# Designing a minibinder against a bacterial ferredoxin

The target is a ferredoxin from Gammaproteobacteria, a member of a family of iron-sulfur electron carriers.

Target sequence: MKQITVTDMQGQTREVEINPGWSLMELLRENDYDEILAMCGGACSCATCHVHIRNADQLKLPPVEEDEEMLLMTTEAYDAERSRLSCQIPMTEAMDGMQVQIVEMD

Starting binder, 89 residues: SLTERVSLAVLRYAERNASVFPNPERRRRIIRISRELLYEVRRGGSKKYIRYLFYQLIYEMRMFGREAPAKAGMMEFVIGQIRKIIANQ

In silico complex, binder last:
């Protein structure tokens, strides 16, 4: 019922059902988005779970904390409006309609 | 440029997070090196000098990770990004 849309690097879009209590990173990896390497396992010590959230301004997302911001800023794909570490976003049903773009990893 | 953004990212982190630095002298050195980097990158300064400053920054960041182990993983990731910038010069 509640779902996000995920666009891969080839432009293919899928709808993915929200699993409340999972992080966005976990949701993506369990739905076979292997581009999300998640090398630190969600410890906020790498940027390999980096995504763009195209409609971030329409959602009530957790704030970007200092460690997350620094990690994101070191990446080629950084976008101050859209970039998030997917491990830092616990999924809620209020995130219905979130538009996630998989970005190229450095 | 990515070089400018990384320099800015490290500078802002050190400026805004004094409480996570057990050694205040470490923080001051990171700020000083990052500011010099940002200045040199923005004015199109010598690539050799910028690379030198990045190596100095890498040393300080690694030492910060040793002083604050909870930040070591994050420091090594950012060091990795810096090494990629250096390699692409």
């Amino acid at each position: 019922m509640k779902q996000i849309t995920v666009t891969d690097m080839q432009g293919q879009t899928r709808e993915v059902e929200i699993n409340p209590g999972w992080s966005l990173m976990e949701l993506l990896r369990e739905n076979d988005y292997d581009e999300i390497l998640a090398m630190c396992g969600g410890a906020c010590s790498c940027a390999t779970c980096h995504v763009h959230i195209r409609n971030a301004d329409q959602l009530k997302l957790p704030p970007v904390e200092e460690d997350e911001e620094m990690l994101l800023m070191t990446t080629e794909a950084y976008d101050a409006e859209r970039s998030r570490l997917s491990c830092q976003i616990p999924m809620t049903e209020a995130m219905d309609g979130m538009q996630v773009q998989i970005v190229e990893m450095d | 440029s990515l070089t400018e953004r990384v320099s800015l990212a490290v500078l802002r982190y050190a400026e805004r997070n004094a409480s996570v630095f057990p050694n205040p002298e470490r923080r001051r050195r990171i700020i000083r090196i990052s500011r010099e980097l940002l200045y040199e990158v923005r004015r199109g300064g010598s690539k050799k000098y910028i690379r030198y400053l990045f190596y100095q920054l890498i040393y300080e960041m690694r030492m910060f990770g040793r002083e604050a182990p909870a930040k070591a993983g994050m420091m090594e990731f950012v060091i990795g990004q810096i090494r990629k910038i250096i390699a692409n010069q």

The target's site combines acidic helical residues (E66, D67, E69), their uncharged neighbours (M70, L71, M73, T74) and loop residues including S45 to A47, T75, E76, Y78 and D106. The binder faces it with helices 1 and 4.

All structures and outcomes here are computational estimates, and none has been measured. Each variant is compared with the parent, the best design so far, and its changes are dropped unless it becomes the new parent.

## 1. L8P and M74V

Binder L8 rests on target M73, and binder M74 on target S45, D67, M70 and L71. Would L8P with M74V hurt binding?

Yes, it is predicted to hurt badly, and no reliable pose emerges. Proline may disrupt helix 1, while valine may be too short to replace methionine.

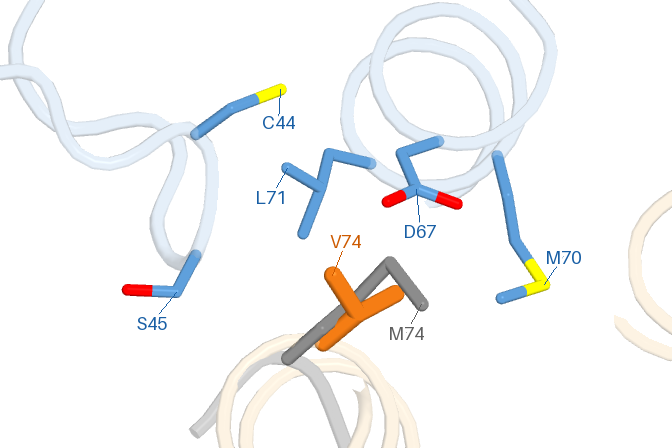
M74V beside target S45, D67, M70 and L71, with the old side chain gray, the new one orange and target residues blue. The close-ups each come from a single predicted structure, whose polar contacts are dashed; only those that persist from model to model count as bonds in the text.

## 2. Y13I

Binder Y13 lies against target E66, D67 and M70 and hydrogen-bonds to D67. Does Y13I show enhanced affinity?

No, predicted affinity is greatly diminished, and the binder's placement becomes uncertain. Isoleucine lacks both a broad ring and a hydrogen-bond donor, which this partly acidic patch probably needs.

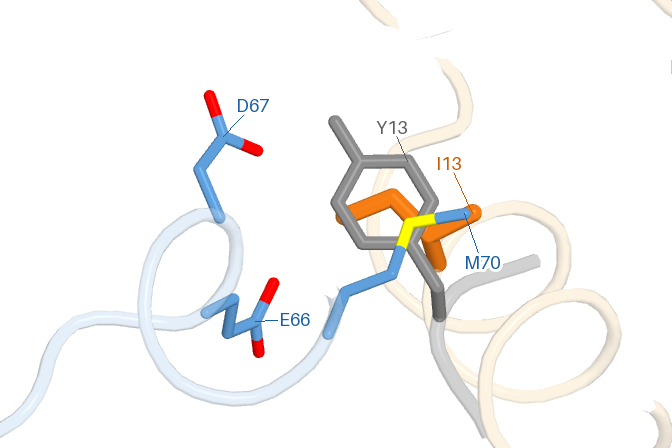
Y13I with target E66, D67 and M70.

## 3. V6M and F77R

Binder V6 contacts target T74, and binder F77 covers target C46, A47 and L71. How do V6M and F77R affect the bound state?

The modelled complex is strongly destabilised, with no dependable pose. Arginine would put a charge on a nonpolar patch, though the longer methionine could also contribute.

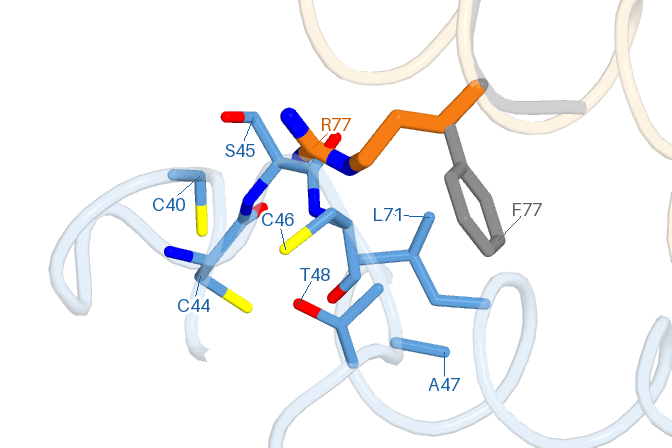
F77R, laid onto the parent's pose, near target C46, A47 and L71.

## 4. A9V and R12Q

Binder A9 touches target M73, and binder R12 forms a salt bridge with target E69. If the parent acquires A9V and R12Q, which way does binding move?

Downward, by prediction. V9 reaches target M70 as well as M73, but Q12 has no lasting contact and binder L8 leaves M73. The lost charge pair is a plausible cause, though it is not tested alone.

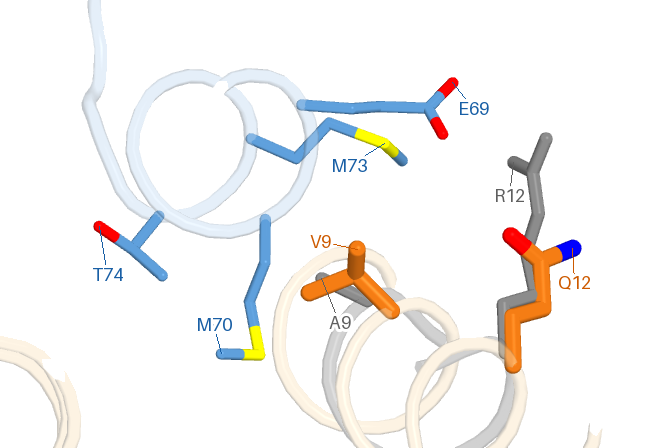
A9V and R12Q with target E69, M70 and M73.

## 5. Y13W and Y52E

Binder Y13 meets target E66, D67 and M70, while Y52, on helix 3, has no steady target contact. Are Y13W and Y52E expected to increase affinity?

Yes, a large increase is expected, and this variant becomes the parent. W13 packs against target E66 and M70 and keeps the hydrogen bond to D67. Binder A9 gains target M70, binder N17 loses target E66, and E52 stays out of contact. The larger ring may fit better, but the two changes cannot be credited separately.

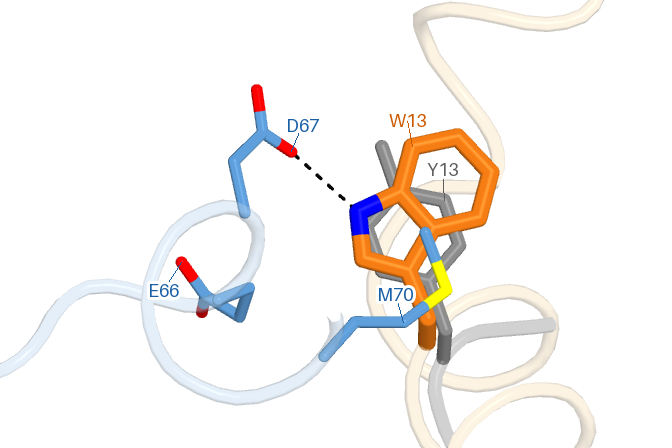
Y13W with target E66, D67 and M70.

## 6. A9K and M75Y

Binder A9 now sits against target M70 and M73, and binder M75 grazes M70. If we introduce A9K and M75Y, should the binder improve?

No, expect a steep decline, with no trustworthy pose. Two larger side chains may crowd the area around target M70.

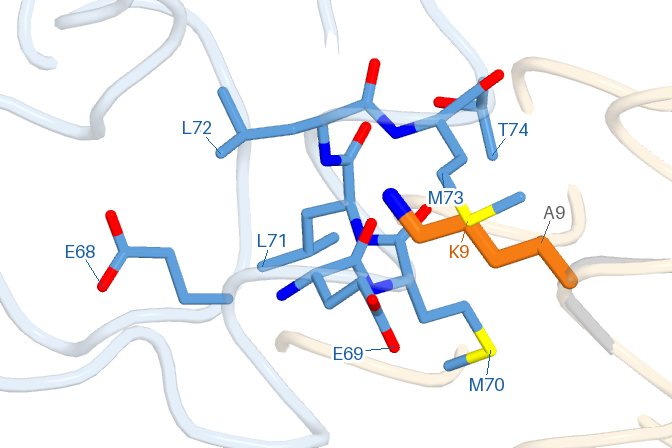
A9K, laid onto the parent's pose, near target E69, M70 and M73.

## 7. W13H and F77L

Binder W13 contacts target E66, D67 and M70, and binder F77 contacts target C46, A47 and L71. Would W13H with F77L hurt binding?

Yes, it is predicted to hurt. H13 keeps the same partners, but L77 loses target A47. Binder L2, R16 and M74 also lose some packing, while N17 regains target E66. Both new side chains are smaller and probably cover less surface.

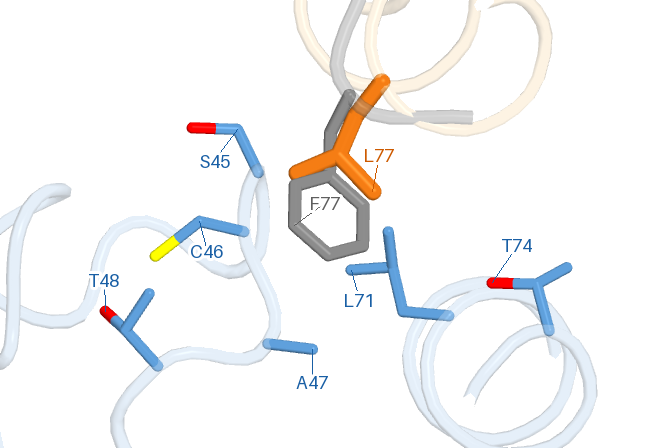
F77L with target C46, A47 and L71.

## 8. V10W

Binder V10 only brushes target M70. Does V10W show enhanced affinity?

No, computed affinity is sharply diminished. W10 packs against target M70 and binder W13 adds packing on target D67, while binder L2 loses target E76. These contacts hardly explain the drop, though the bulky ring may strain the fit.

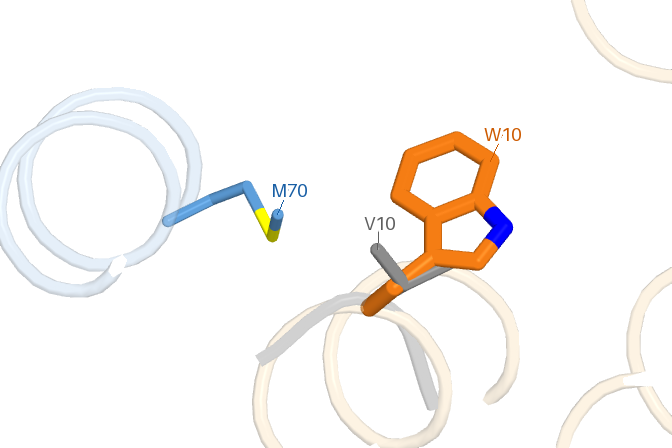
V10W with target M70.

## 9. R5K

Binder R5 hydrogen-bonds to the backbone of target M73 and T75 and lies against M73 and Y78. What does R5K do to the bound state?

It is strongly destabilised in the model. K5 only skims target M73, T75, E76 and Y78. The charge is unchanged, so arginine's reach and its branched set of hydrogen-bond donors are probably what matter.

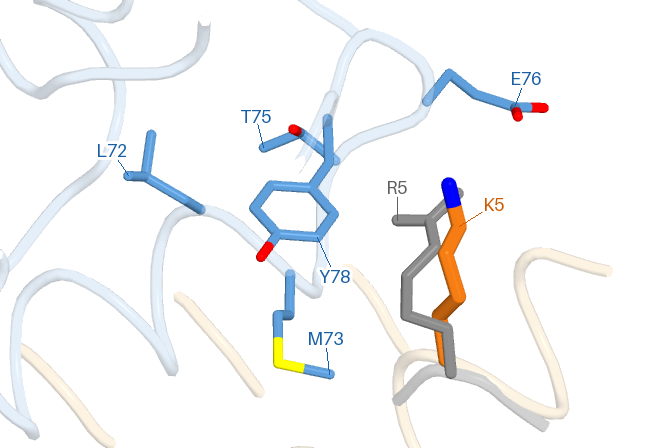
R5K with target M73, T75, E76 and Y78.

## 10. Q81V

Binder Q81 packs against target T74 and hydrogen-bonds to its backbone and to target D106. With Q81V, which way does binding move?

Probably nowhere; the prediction stays about flat and the parent stays. V81 keeps the packing without either hydrogen bond, and binder L2 shifts from target E76 to T74. Those bonds may add little because water competes for them.

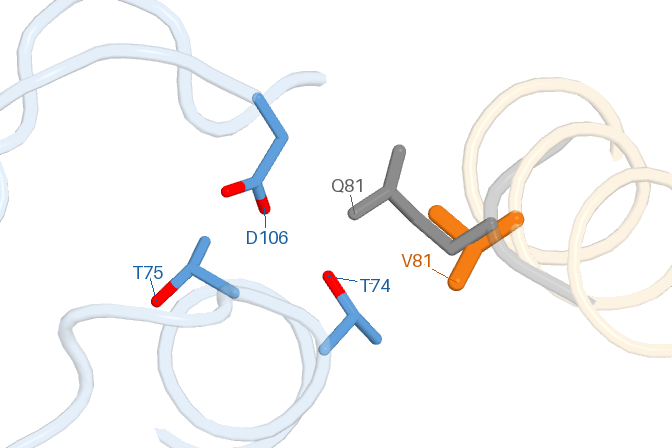
Q81V with target T74 and D106.

## 11. R5E and F77Y

Binder R5 grips the target backbone at M73 and T75, and binder F77 covers target C46, A47 and L71. Are R5E and F77Y expected to increase affinity?

No, a large decrease is expected. E5 loses the hydrogen bonds and barely reaches target M73 and Y78. Y77 keeps its partners, and binder L2 gains target T74 and T75. The lost bonds, an awkwardly placed hydroxyl or both could be responsible.

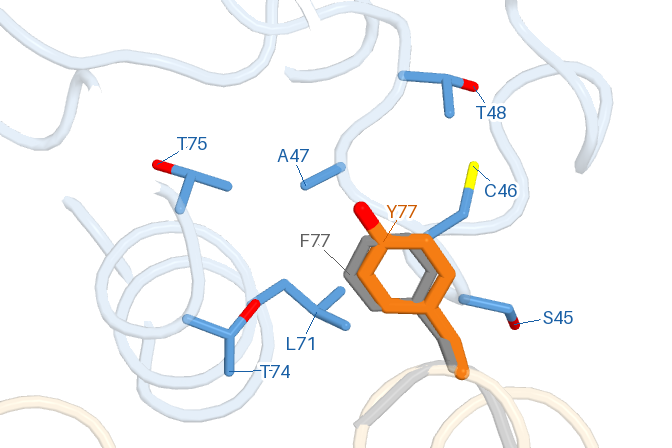
F77Y with target C46, A47 and L71.

## 12. V78N

Binder V78 nestles against target M70 and T74. If we introduce V78N, should the binder improve?

No, expect a severe decline, with no settled pose. Asparagine is similar in size but polar, so this spot probably needs a hydrophobic side chain.

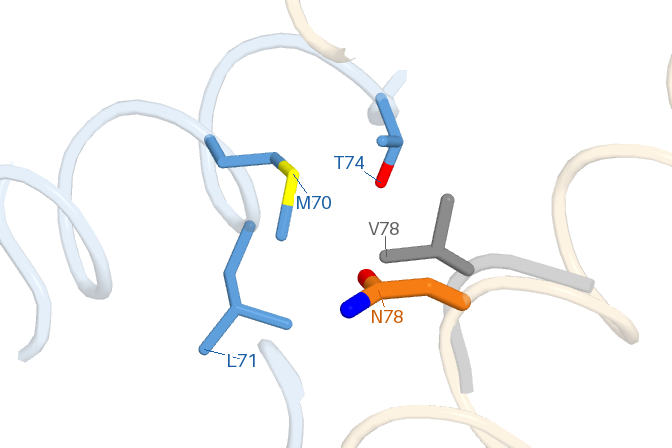
V78N, laid onto the parent's pose, near target M70, L71 and T74.

## 13. R5E and G73V

Binder R5 bonds to the backbone of target M73 and T75, while binder G73 scarcely meets target S45. Would R5E with G73V hurt binding?

No, little effect is predicted, and the parent stays. E5 again loses the hydrogen bonds, V73 packs against target S45, and binder L2 again gains target T74 and T75. Valine may offset a loss at position 5, or F77Y may have caused much of the drop in variant 11.

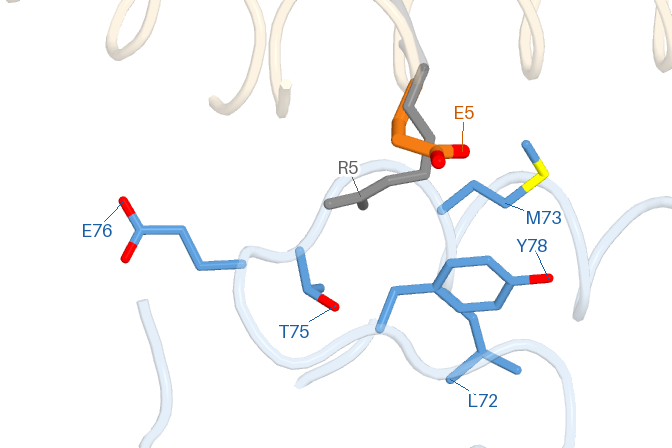
R5E with target M73, T75 and Y78.

## 14. A9K and G73A

Binder A9 contacts target M70 and M73, and binder G73 grazes target S45. Does A9K with G73A show enhanced affinity?

No, predicted affinity is much diminished. K9 keeps both methionines and forms a salt bridge with target E69, but binder R16 loses its own bridge there. Binder L2 and V6 lose target E76 and T74, and A73 still only grazes S45. Lysine may displace helix 1 while merely trading one bridge for another.

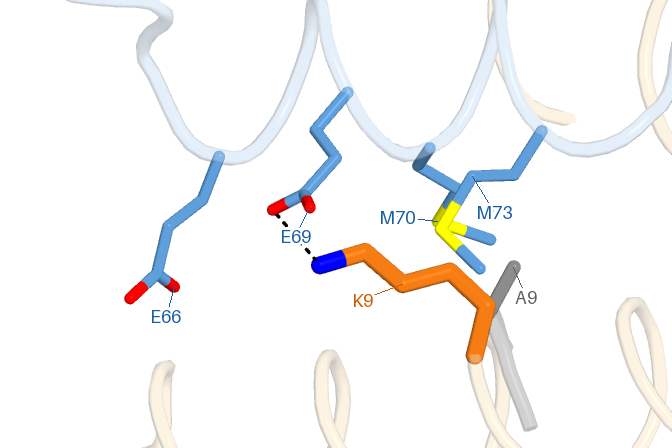
A9K with target E69, M70 and M73.

## 15. W13F and K71Y

Binder W13 hydrogen-bonds to target D67, and binder K71 forms a salt bridge with it. How do W13F and K71Y affect the bound state?

The computed complex is strongly destabilised. F13 retains only target M70, and Y71 hardly reaches D67. Binder N17 gains a hydrogen bond to target E66 and binder M75 packs against M70, but these apparently cannot replace the two bonds to D67.

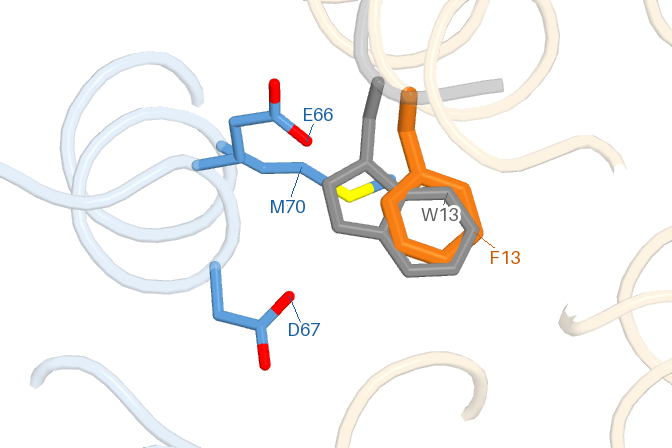
W13F with target E66, D67 and M70.

## 16. R16L

Binder R16 lies along target E66 and forms a salt bridge with target E69. With R16L, which way does binding move?

Downward, according to the model. L16 keeps the packing but loses the bridge, suggesting that positive charge is useful here.

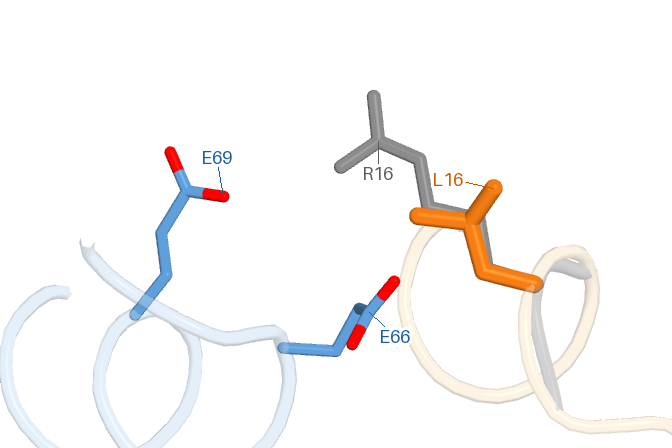
R16L with target E66 and E69.

## 17. K71N

Binder K71 pairs with target D67. Is K71N expected to increase affinity?

No, a large decrease is expected. Short, neutral N71 makes no steady target contact. With nothing else changed, this points to the salt bridge as a major contributor.

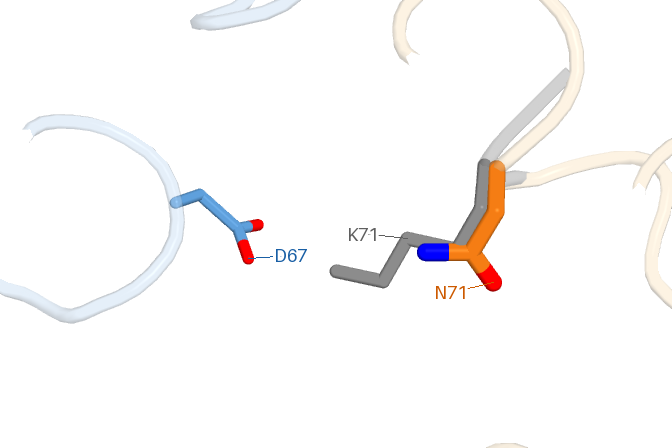
K71N with target D67.

## 18. R62E

Binder R62, on helix 3, has no lasting contact with the target. If we introduce R62E, should the binder improve?

Yes, an improvement is expected, and this variant becomes the parent. E62 is also out of contact, and binder M74 loses target S45. The contacts do not explain the gain, which may arise within the binder's own fold.

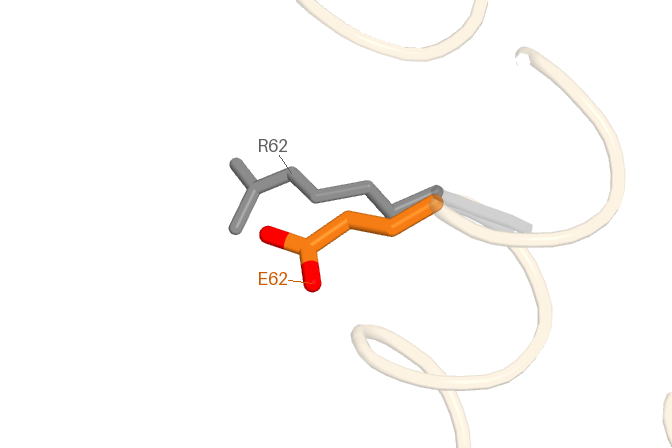
R62E, with no target residue close enough to be drawn.

## 19. W13V and M74Y

Binder W13 meets target E66, D67 and M70, and binder M74 meets target D67, M70 and L71. Would W13V with M74Y hurt binding?

Yes, it is predicted to hurt greatly, leaving no reliable pose. Valine removes the ring and donor, as isoleucine did, and tyrosine may be too rigid for methionine's place.

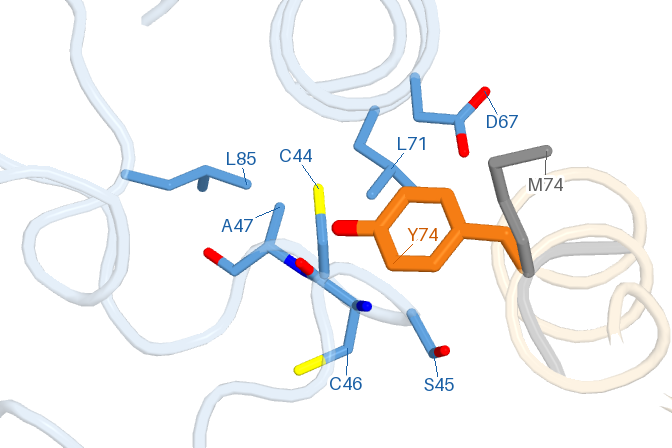
M74Y, laid onto the parent's pose, near target S45, D67 and L71.

## What this target wants

The best design is variant 18, which carries Y13W, Y52E and R62E. It has a confidently modelled interface and is predicted to bind far better than the start.

Final binder: SLTERVSLAVLRWAERNASVFPNPERRRRIIRISRELLYEVRRGGSKKYIRELFYQLIYEMEMFGREAPAKAGMMEFVIGQIRKIIANQ

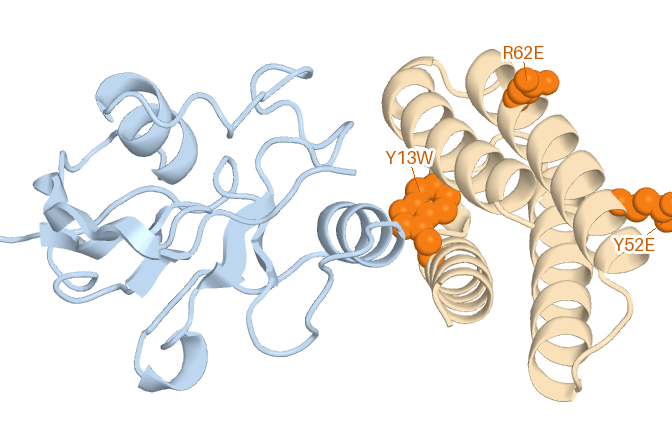
The final complex, with the target pale blue, the binder pale orange and side chains that differ from the start as orange spheres.

The predictions favor a hydrophobic centre. Binder V78 covers target M70 and T74, where a polar replacement fares poorly. Evidence from paired changes also supports keeping binder M74 and F77 against target L71 and its neighbours, and a small side chain at binder position 9.

At the acidic edge, they favor long, positive side chains: binder K71 for target D67, and binder R16 and probably R12 for target E69. Binder position 13 suits a large ring that donates a hydrogen bond to D67, with tryptophan in the best design. Binder position 5 prefers arginine to lysine for bonding to the target backbone, although glutamate is tolerated alongside G73V. Binder position 81 can give up its hydrogen bonds at little predicted cost.

Away from the interface, the predictions favor glutamate at binder position 62 and are compatible with it at 52. They discourage removing the salt bridges, placing branched aliphatic residues at 13 and adding bulk at 9 or 10, even when that bulk makes new contacts.